# Substitutions in a helical minibinder against Megamonas Crp

The target is the DNA-binding transcriptional dual regulator Crp from Megamonas, or possibly one domain of it.

Target sequence: MLNKNYYELLSTHFPAWTKLTKTQQQIIIDNATLISIDKNALIQNTQAGCSGVLIIKEGTLRVYTLSEQGKEITLYRLNAGDICILSASCVIKDITFDIYIDTLTKCELIQILPCAFSRVMQENIYLEALTYKLATQRLCTVTWAMQQMIFTSFDRRLAEFLLNESHTINSDTINMTHEQIAKLMGTAREVVTRMLKYFSTEGYVELMRGKVKILNKKALEKL

Starting binder sequence: SEAERELIRFWIEGREYLEELRRFARNGSGGERRKLLKAILKFLRELFRAIVRFYDDQERRRRQ

Modelled complex:
Amino acid sequence: MLNKNYYELLSTHFPAWTKLTKTQQQIIIDNATLISIDKNALIQNTQAGCSGVLIIKEGTLRVYTLSEQGKEITLYRLNAGDICILSASCVIKDITFDIYIDTLTKCELIQILPCAFSRVMQENIYLEALTYKLATQRLCTVTWAMQQMIFTSFDRRLAEFLLNESHTINSDTINMTHEQIAKLMGTAREVVTRMLKYFSTEGYVELMRGKVKILNKKALEKL
Amino acid sequence: SEAERELIRFWIEGREYLEELRRFARNGSGGERRKLLKAILKFLRELFRAIVRFYDDQERRRRQ
Repeated sequence: MLNKNYYELLSTHFPAWTKLTKTQQQIIIDNATLISIDKNALIQNTQAGCSGVLIIKEGTLRVYTLSEQGKEITLYRLNAGDICILSASCVIKDITFDIYIDTLTKCELIQILPCAFSRVMQENIYLEALTYKLATQRLCTVTWAMQQMIFTSFDRRLAEFLLNESHTINSDTINMTHEQIAKLMGTAREVVTRMLKYFSTEGYVELMRGKVKILNKKALEKL
Repeated sequence: SEAERELIRFWIEGREYLEELRRFARNGSGGERRKLLKAILKFLRELFRAIVRFYDDQERRRRQ
């Protein structure tokens, strides 16, 4: 049974509260629970089903997944004021995530049942817009994490490629497009272009039409 | 490797989605946002799977 005193709690912590009708607010109140969880506790695993939408009142959550060997791969963290919607697979019926959520600190969470959140979201354009914003933020966060994963060692690979090519042609000017370099390295043109921009900004190379000129071989060798 | 190429494709697609989302944020209707939300969440699910495959591929190559 839900505590009717939750109105004040939700009015403070639920985004767009004043944009909900009284009926919509009551649906959320009737399906919300305030929970306290100690640090280092597992809240969600792949078998737990729908934990619902989690509003973080206090504390920090960590969202991660497991490799085939059981090694933890941290995807992102959520702090006070953040909302976790990936724990609520029922918000979009066909979508479940193979993620785990644990606490890094003692947490106070407002848990909202996913069916209630989904029902209000279907009727209220502001809550729908909020959900869109939250999903977009997650896409940004994970895209940045992917960038870190892809580029961790790519700087060394590109530097080695440029040095080897320079040695082979006995010239500091490499007459290749970014697409040609990507083809020879077995990667995408966009990856090469981004890393070459970085090298140019750092002063390692100069970029010209269809050419890459090495400016600082020692810097490339140290990467 | 195929896992590395797969993750790069997801990275490119993710950046394209972000550009499209910024473009639609001002002009999209509720129905359009709902459809795009579903697409984003499905993309995220497949992206998490690609991250796992990439990580496992890197671990296998390190052991060899």

All structures and effects on binding described here come from a model that predicts the complex and judges its interface, and none is measured.

## The C-terminal half of helix 2

The first mutant carries p.Arg49Tyr in the binder's helix 2, where the arginine only grazes the target's Asp98. Predicted affinity is essentially unchanged, so the starting sequence remains the best design so far. The tyrosine lies against Asp98 and hydrogen-bonds to it, but the binder's Arg45 loses its hydrogen bond to the backbone of the target's Asp94. The gain and the loss may cancel.

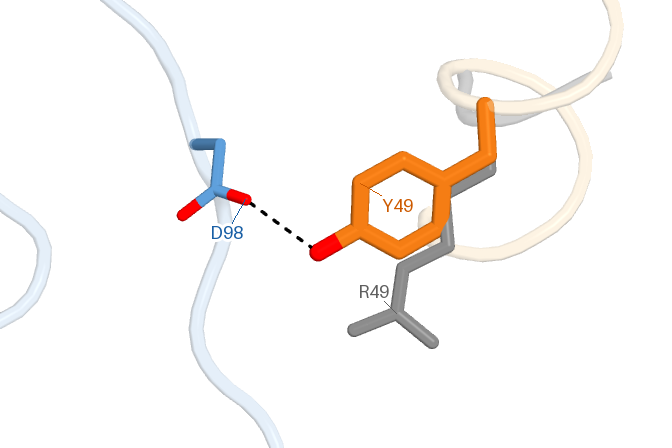
Close-up of p.Arg49Tyr beside the target's Asp98, with the old side chain in gray, the new one in orange and the target in blue. Here and below, any dashes link polar atoms that lie close in one sampled model; a bond that most other predictions lack is treated as absent in the text.

Further along the helix, p.Tyr55Pro replaces a ring that rests against the target's Ser67, Lys71 and Ile73. The substitution is predicted to weaken binding and is dropped. The proline cannot be placed reliably. It has no amide hydrogen to donate within a helix, so a disturbed backbone is a plausible cause.

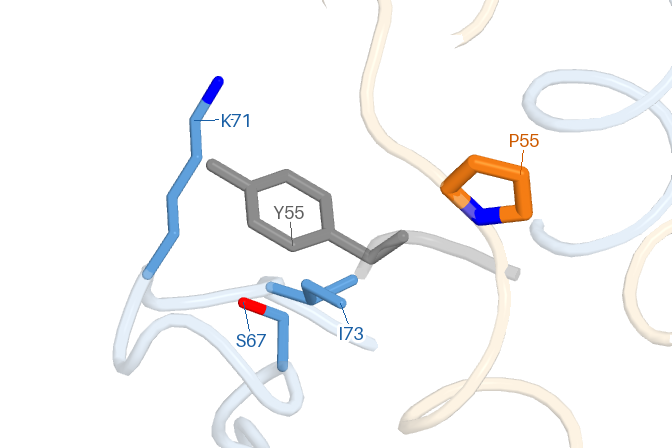
The site of p.Tyr55Pro, with the target's Ser67, Lys71 and Ile73.

## The middle of helix 1

In helix 1, p.Phe10Lys changes a residue that makes only glancing contact with the target's Met146. Predicted affinity rises sharply, and this mutant becomes the best design so far. The lysine is just as loosely engaged with Met146. Elsewhere, the binder's Tyr17, Leu37 and Lys38 gain contacts with the target's Leu139, Met121 and Ile95, respectively, while its Phe54 leaves the target's Met149. A charged side chain may suit this marginal position better than a hydrophobic ring, but the local contacts do not explain so large an effect.

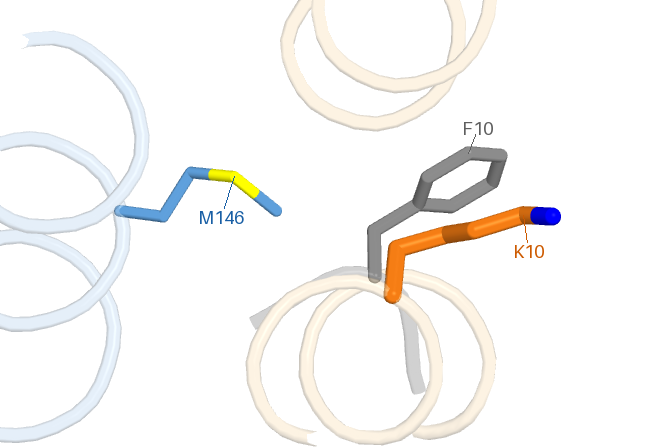
The substitution p.Phe10Lys next to the target's Met146.

With Lys10 in place, p.Arg15His removes an arginine that sits close to another positive charge, the target's Arg194. The predicted effect is negative, and Arg15 stays. The histidine meets the target's Thr143, but the binder's Leu37 and Lys38 lose their contacts with Ile92 and Ile95 in a target loop. Those distant losses may outweigh any relief of charge repulsion.

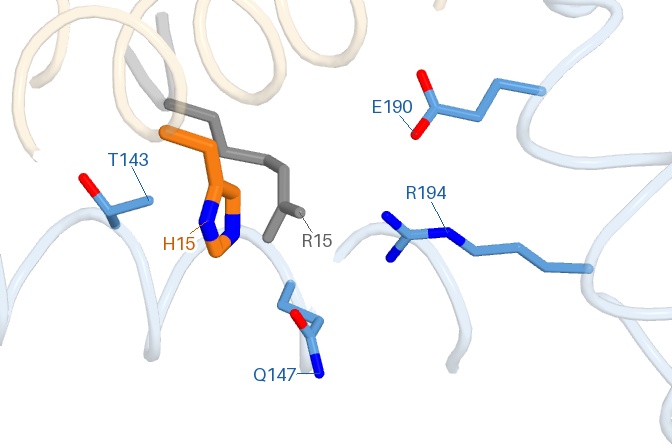
View of p.Arg15His among the target's Thr143, Gln147, Glu190 and Arg194.

## Helix 2 against the target's strands and loops

Back in helix 2, p.Tyr55Ser shortens a side chain that, in the best design so far, leans on the target's Ile73. Predicted affinity holds level, and the tyrosine is retained. Serine still reaches Ile73, although the binder's Arg33 loses contact with the target's Glu128. The ring thus seems dispensable, which supports the idea that proline's penalty comes from the backbone.

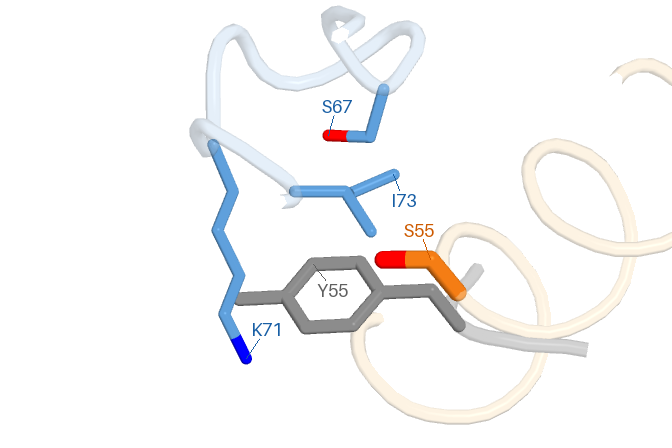
The target's Ser67, Lys71 and Ile73 around p.Tyr55Ser.

One turn earlier, p.Ile51Tyr alters a residue in contact with the target's Leu75, Met146 and Met149. This is predicted to destabilize the complex severely, so Ile51 is kept. The model finds no dependable position for the tyrosine. Most likely a long, rigid ring with a polar tip fits poorly among the hydrophobic side chains that surround the isoleucine.

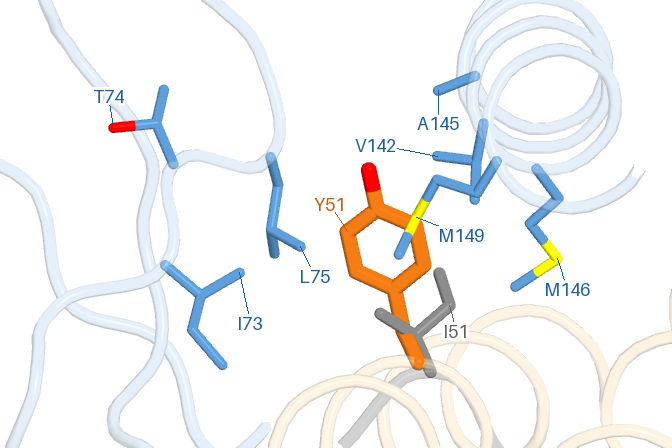
Close-up of p.Ile51Tyr with nearby target residues, including Ile73, Leu75, Val142, Met146 and Met149.

The substitution p.Phe48Ile exchanges a ring for a branched aliphatic group, at a position touching the target's Leu75, Leu86, Phe97, Ile99 and Val142. Predicted affinity increases, and Ile48 joins Lys10 in the best design so far. The isoleucine keeps Leu75 and Phe97 and adds the target's Thr65. Its binder neighbors Leu44, Arg45 and Leu47 now reach the target's Leu86, Ile95 and Leu139, respectively, while the binder's Arg33, Leu37 and Lys38 give up some contacts. The smaller side chain may let this stretch of helix settle more closely against the target.

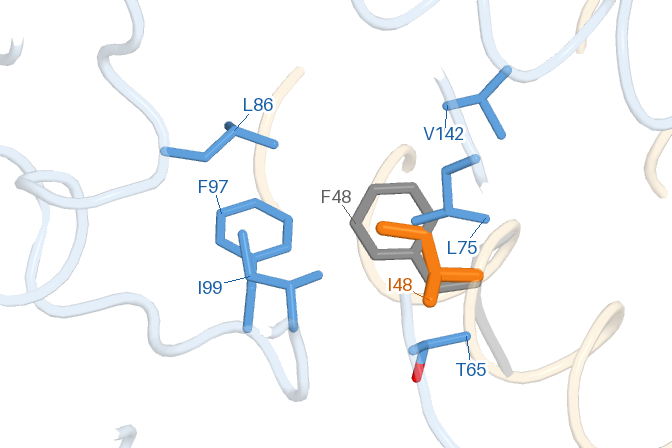
The site of p.Phe48Ile, with the target's Thr65, Leu75, Leu86, Phe97, Ile99 and Val142.

The next mutant combines p.Lys38Arg, p.Phe43Leu and p.Asp56Glu. Lys38 touches the target's Lys93 and Phe43 its Leu139. Asp56 lies against the target's Ser67 and Glu68, hydrogen-bonding to the backbone of Glu68 despite their like charges. The predicted effect is neutral, and the combination is set aside. Arg38 contacts the target's Ile92 and Ile95 and bonds to the Lys93 backbone, while Leu43 and Glu56 keep their predecessors' partners. The binder's Trp11 gains the target's Thr143, but its Tyr17 loses Leu139. These conservative changes appear to leave the overall chemistry much as it was, including the repulsion at Glu68.

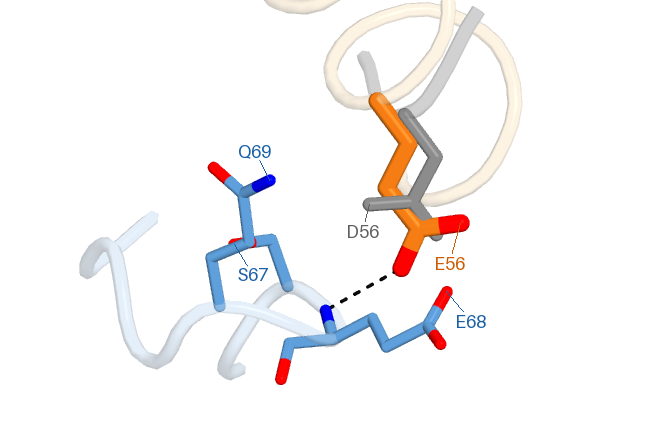
The substitution p.Asp56Glu beside the target's Ser67, Glu68 and Gln69.

## Around the target's Tyr132 and Leu139

Another combination spans both helices: p.Tyr17Leu, p.Leu21Val and p.Phe43Leu. Tyr17 and Phe43 both rest on the target's Leu139, and Leu21 only brushes its Tyr132, Thr136 and Leu139. Together they are predicted to strengthen binding, and all three are carried forward. Leu17 keeps the contact with Leu139, Val21 sits against Tyr132, and Leu43 now only skims Leu139. Among other shifts, the binder's Arg33 forms a salt bridge with the target's Glu128, Trp11 reaches the target's Thr143, and Leu37 trades the target's Met121 for Ile92. Smaller aliphatic side chains may help the two helices fit around this surface, though no mutant isolates any one of them.

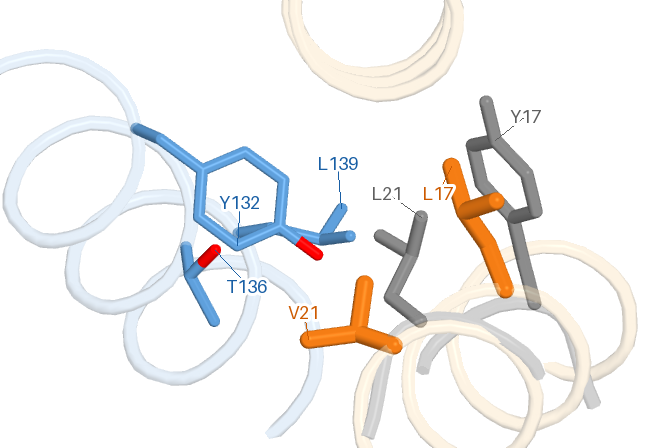
View of p.Leu21Val and p.Tyr17Leu with the target's Tyr132, Thr136 and Leu139.

On that background come p.Leu47Phe, p.Arg49Tyr and p.Asp56Asn. Leu47 contacts the target's Val142 and Met146, Arg49 grazes its Asp98, and Asp56 still lies against its Ser67 and Glu68. Predicted affinity scarcely moves, and none is adopted. Phe47 extends to the target's Leu139 and Thr143, Tyr49 hydrogen-bonds to Asp98, and Asn56 keeps the backbone bond to Glu68 without the like charge. The binder's Trp11, however, loses Met146, which may offset these gains.

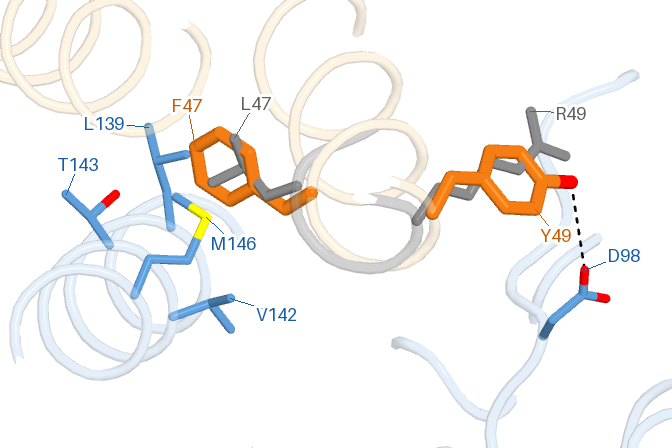
Close-up of p.Leu47Phe and p.Arg49Tyr with the target's Asp98, Leu139, Val142, Thr143 and Met146.

## Toward the ends of helix 2

Near the start of helix 2, p.Arg34Gln replaces an arginine that forms a salt bridge with the target's Glu128. The complex is predicted to be about as stable as before, and Arg34 remains. The glutamine stays against Glu128 and hydrogen-bonds to both it and the target's Lys93, while the binder's Trp11 gains a hydrogen bond to the target's Gln147. These bonds apparently make up for the lost ion pair.

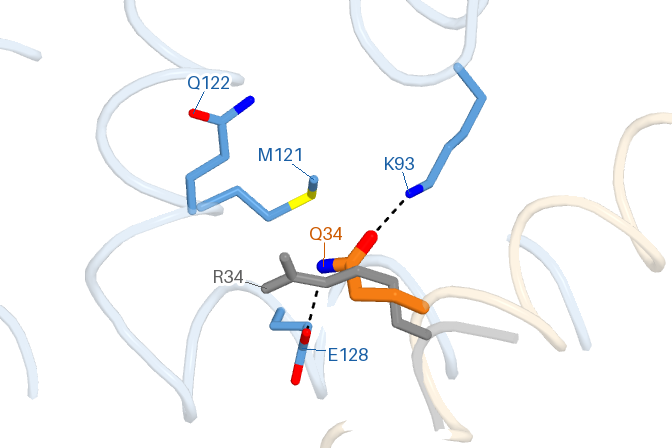
The target's Lys93, Met121, Gln122 and Glu128 around p.Arg34Gln.

Next, p.Lys38Arg appears alone, at a lysine that now only brushes the target's Ile92 and Ile95. There is no appreciable change in predicted affinity, so the lysine stays. Arginine makes firmer contact with Ile92, probably too small a gain to matter.

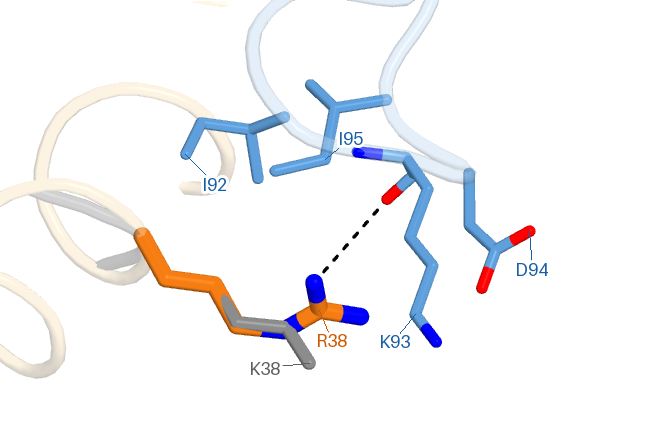
The site of p.Lys38Arg, with the target's Ile92, Lys93, Asp94 and Ile95.

At the binder's C-terminal end, p.Arg63Phe changes a residue in faint contact with the target's Gln69. The predicted effect is negligible, and the substitution is not kept. The phenylalanine finds no consistent partner, suggesting that this position lies outside the useful interface.

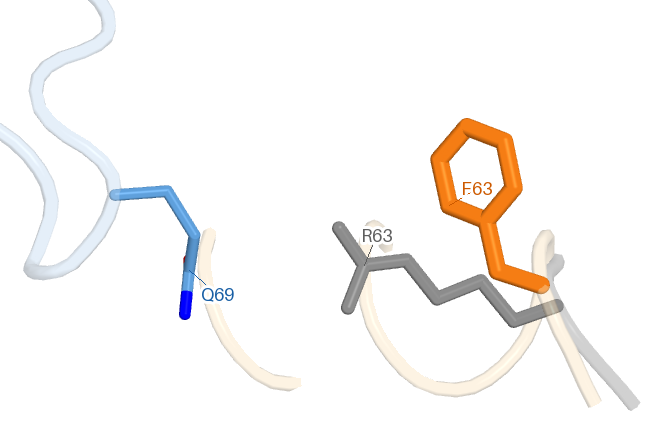
The substitution p.Arg63Phe near the target's Gln69.

With p.Phe54Tyr, a hydroxyl is added to a ring that just reaches the target's Met149. Predicted binding is neither stronger nor weaker, leaving Phe54 in place. The tyrosine lies more fully against Met149, but this contact seems to contribute little.

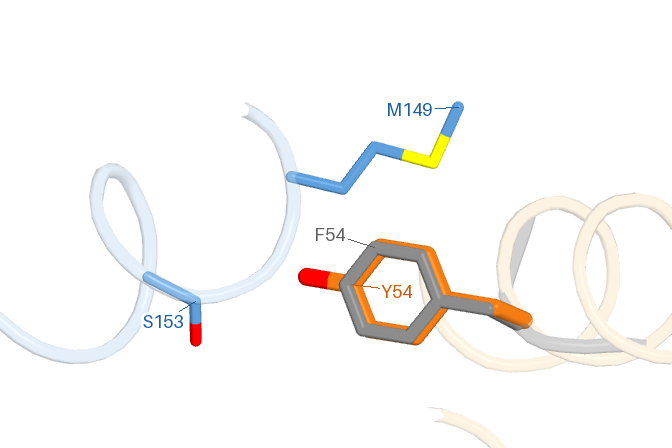
View of p.Phe54Tyr with the target's Met149 and Ser153.

## Along the face of helix 1

The substitution p.Leu18Lys falls where the leucine meets Leu139, Cys140 and Thr143 on a target helix. Predicted affinity falls steeply, and the mutant is discarded. Of those partners, lysine keeps only Cys140. The binder's Arg33 and Leu36 also lose the target's Ala129 and Tyr132, and new contacts from its Phe54 and Tyr55 do not compensate. The likely cost is placing a charge on a largely nonpolar patch while giving up the leucine's close fit.

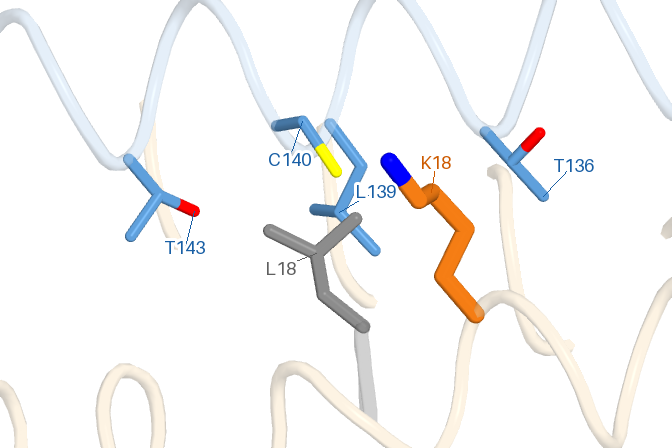
Close-up of p.Leu18Lys with the target's Thr136, Leu139, Cys140 and Thr143.

A further mutant brings together p.Glu4Asn and p.Phe24Ala in helix 1 with p.Lys38Arg in helix 2. Glu4 is only loosely in touch with the target's Arg157, Phe24 rests on its Tyr132, and Lys38 skims its Ile92 and Ile95. Predicted affinity stays about the same, so the best design so far is unchanged. Asn4 has no steady partner, Ala24 hardly reaches Tyr132, and Arg38 hydrogen-bonds to the backbone of the target's Lys93. The binder's Arg33 loses its salt bridge to the target's Glu128, while helix 2 gains contacts with Lys93 and Ile95. Gains at this loop may balance the losses, but the individual effects cannot be separated.

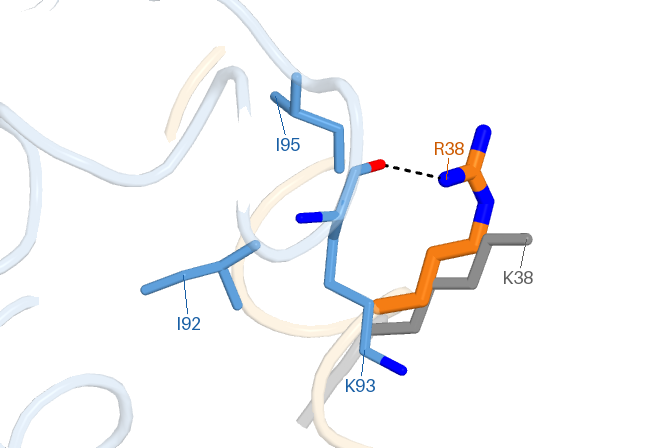
The target's Ile92, Lys93 and Ile95 beside p.Lys38Arg.

## The whole interface

The best design overall carries p.Phe10Lys, p.Tyr17Leu, p.Leu21Val, p.Phe43Leu and p.Phe48Ile. Its predicted affinity is far higher than that of the starting binder, and its interface is modelled with confidence.

Final binder sequence: SEAERELIRKWIEGRELLEEVRRFARNGSGGERRKLLKAILKLLRELIRAIVRFYDDQERRRRQ

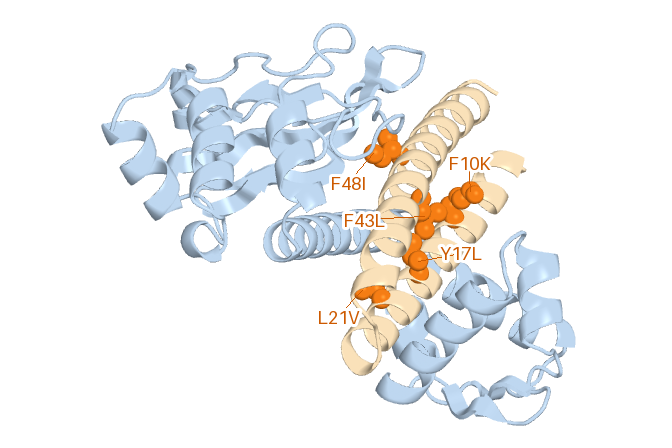
The final complex, with the target in pale blue, the binder in pale orange and the side chains that differ from the start as orange spheres.

The predictions favor a continuous hydrophobic face along the target's helical surface from Tyr132 to Phe151. Binder helix 1 supplies Leu7, Ile8, the broad ring of Trp11, Leu17, Leu18 and Val21, and helix 2 adds Leu36, Leu37, Ile40, Leu44, Leu47 and Ile51. The binder's Leu41 covers the target loop at Ile92, Ile95 and Phe97, while its Ile48 meets the target's strands at Thr65 and Leu75. Polar contacts border this core: the binder's Arg33 and Arg34 pair with the target's Glu128, and its Arg45 and Asp56 hydrogen-bond to target loop backbones.

In the binder, the predictions prefer lysine to phenylalanine at position 10, isoleucine to phenylalanine at 48, and smaller aliphatic residues at 17, 21 and 43 as a set. They tolerate the alternatives tried at 34, 38, 49, 54 and 63, as well as serine at 55, and an extra peripheral contact tends to bring no predicted gain. They argue against histidine in place of Arg15, a charged lysine at 18, a bulky tyrosine at 51 and a helix-breaking proline at 55.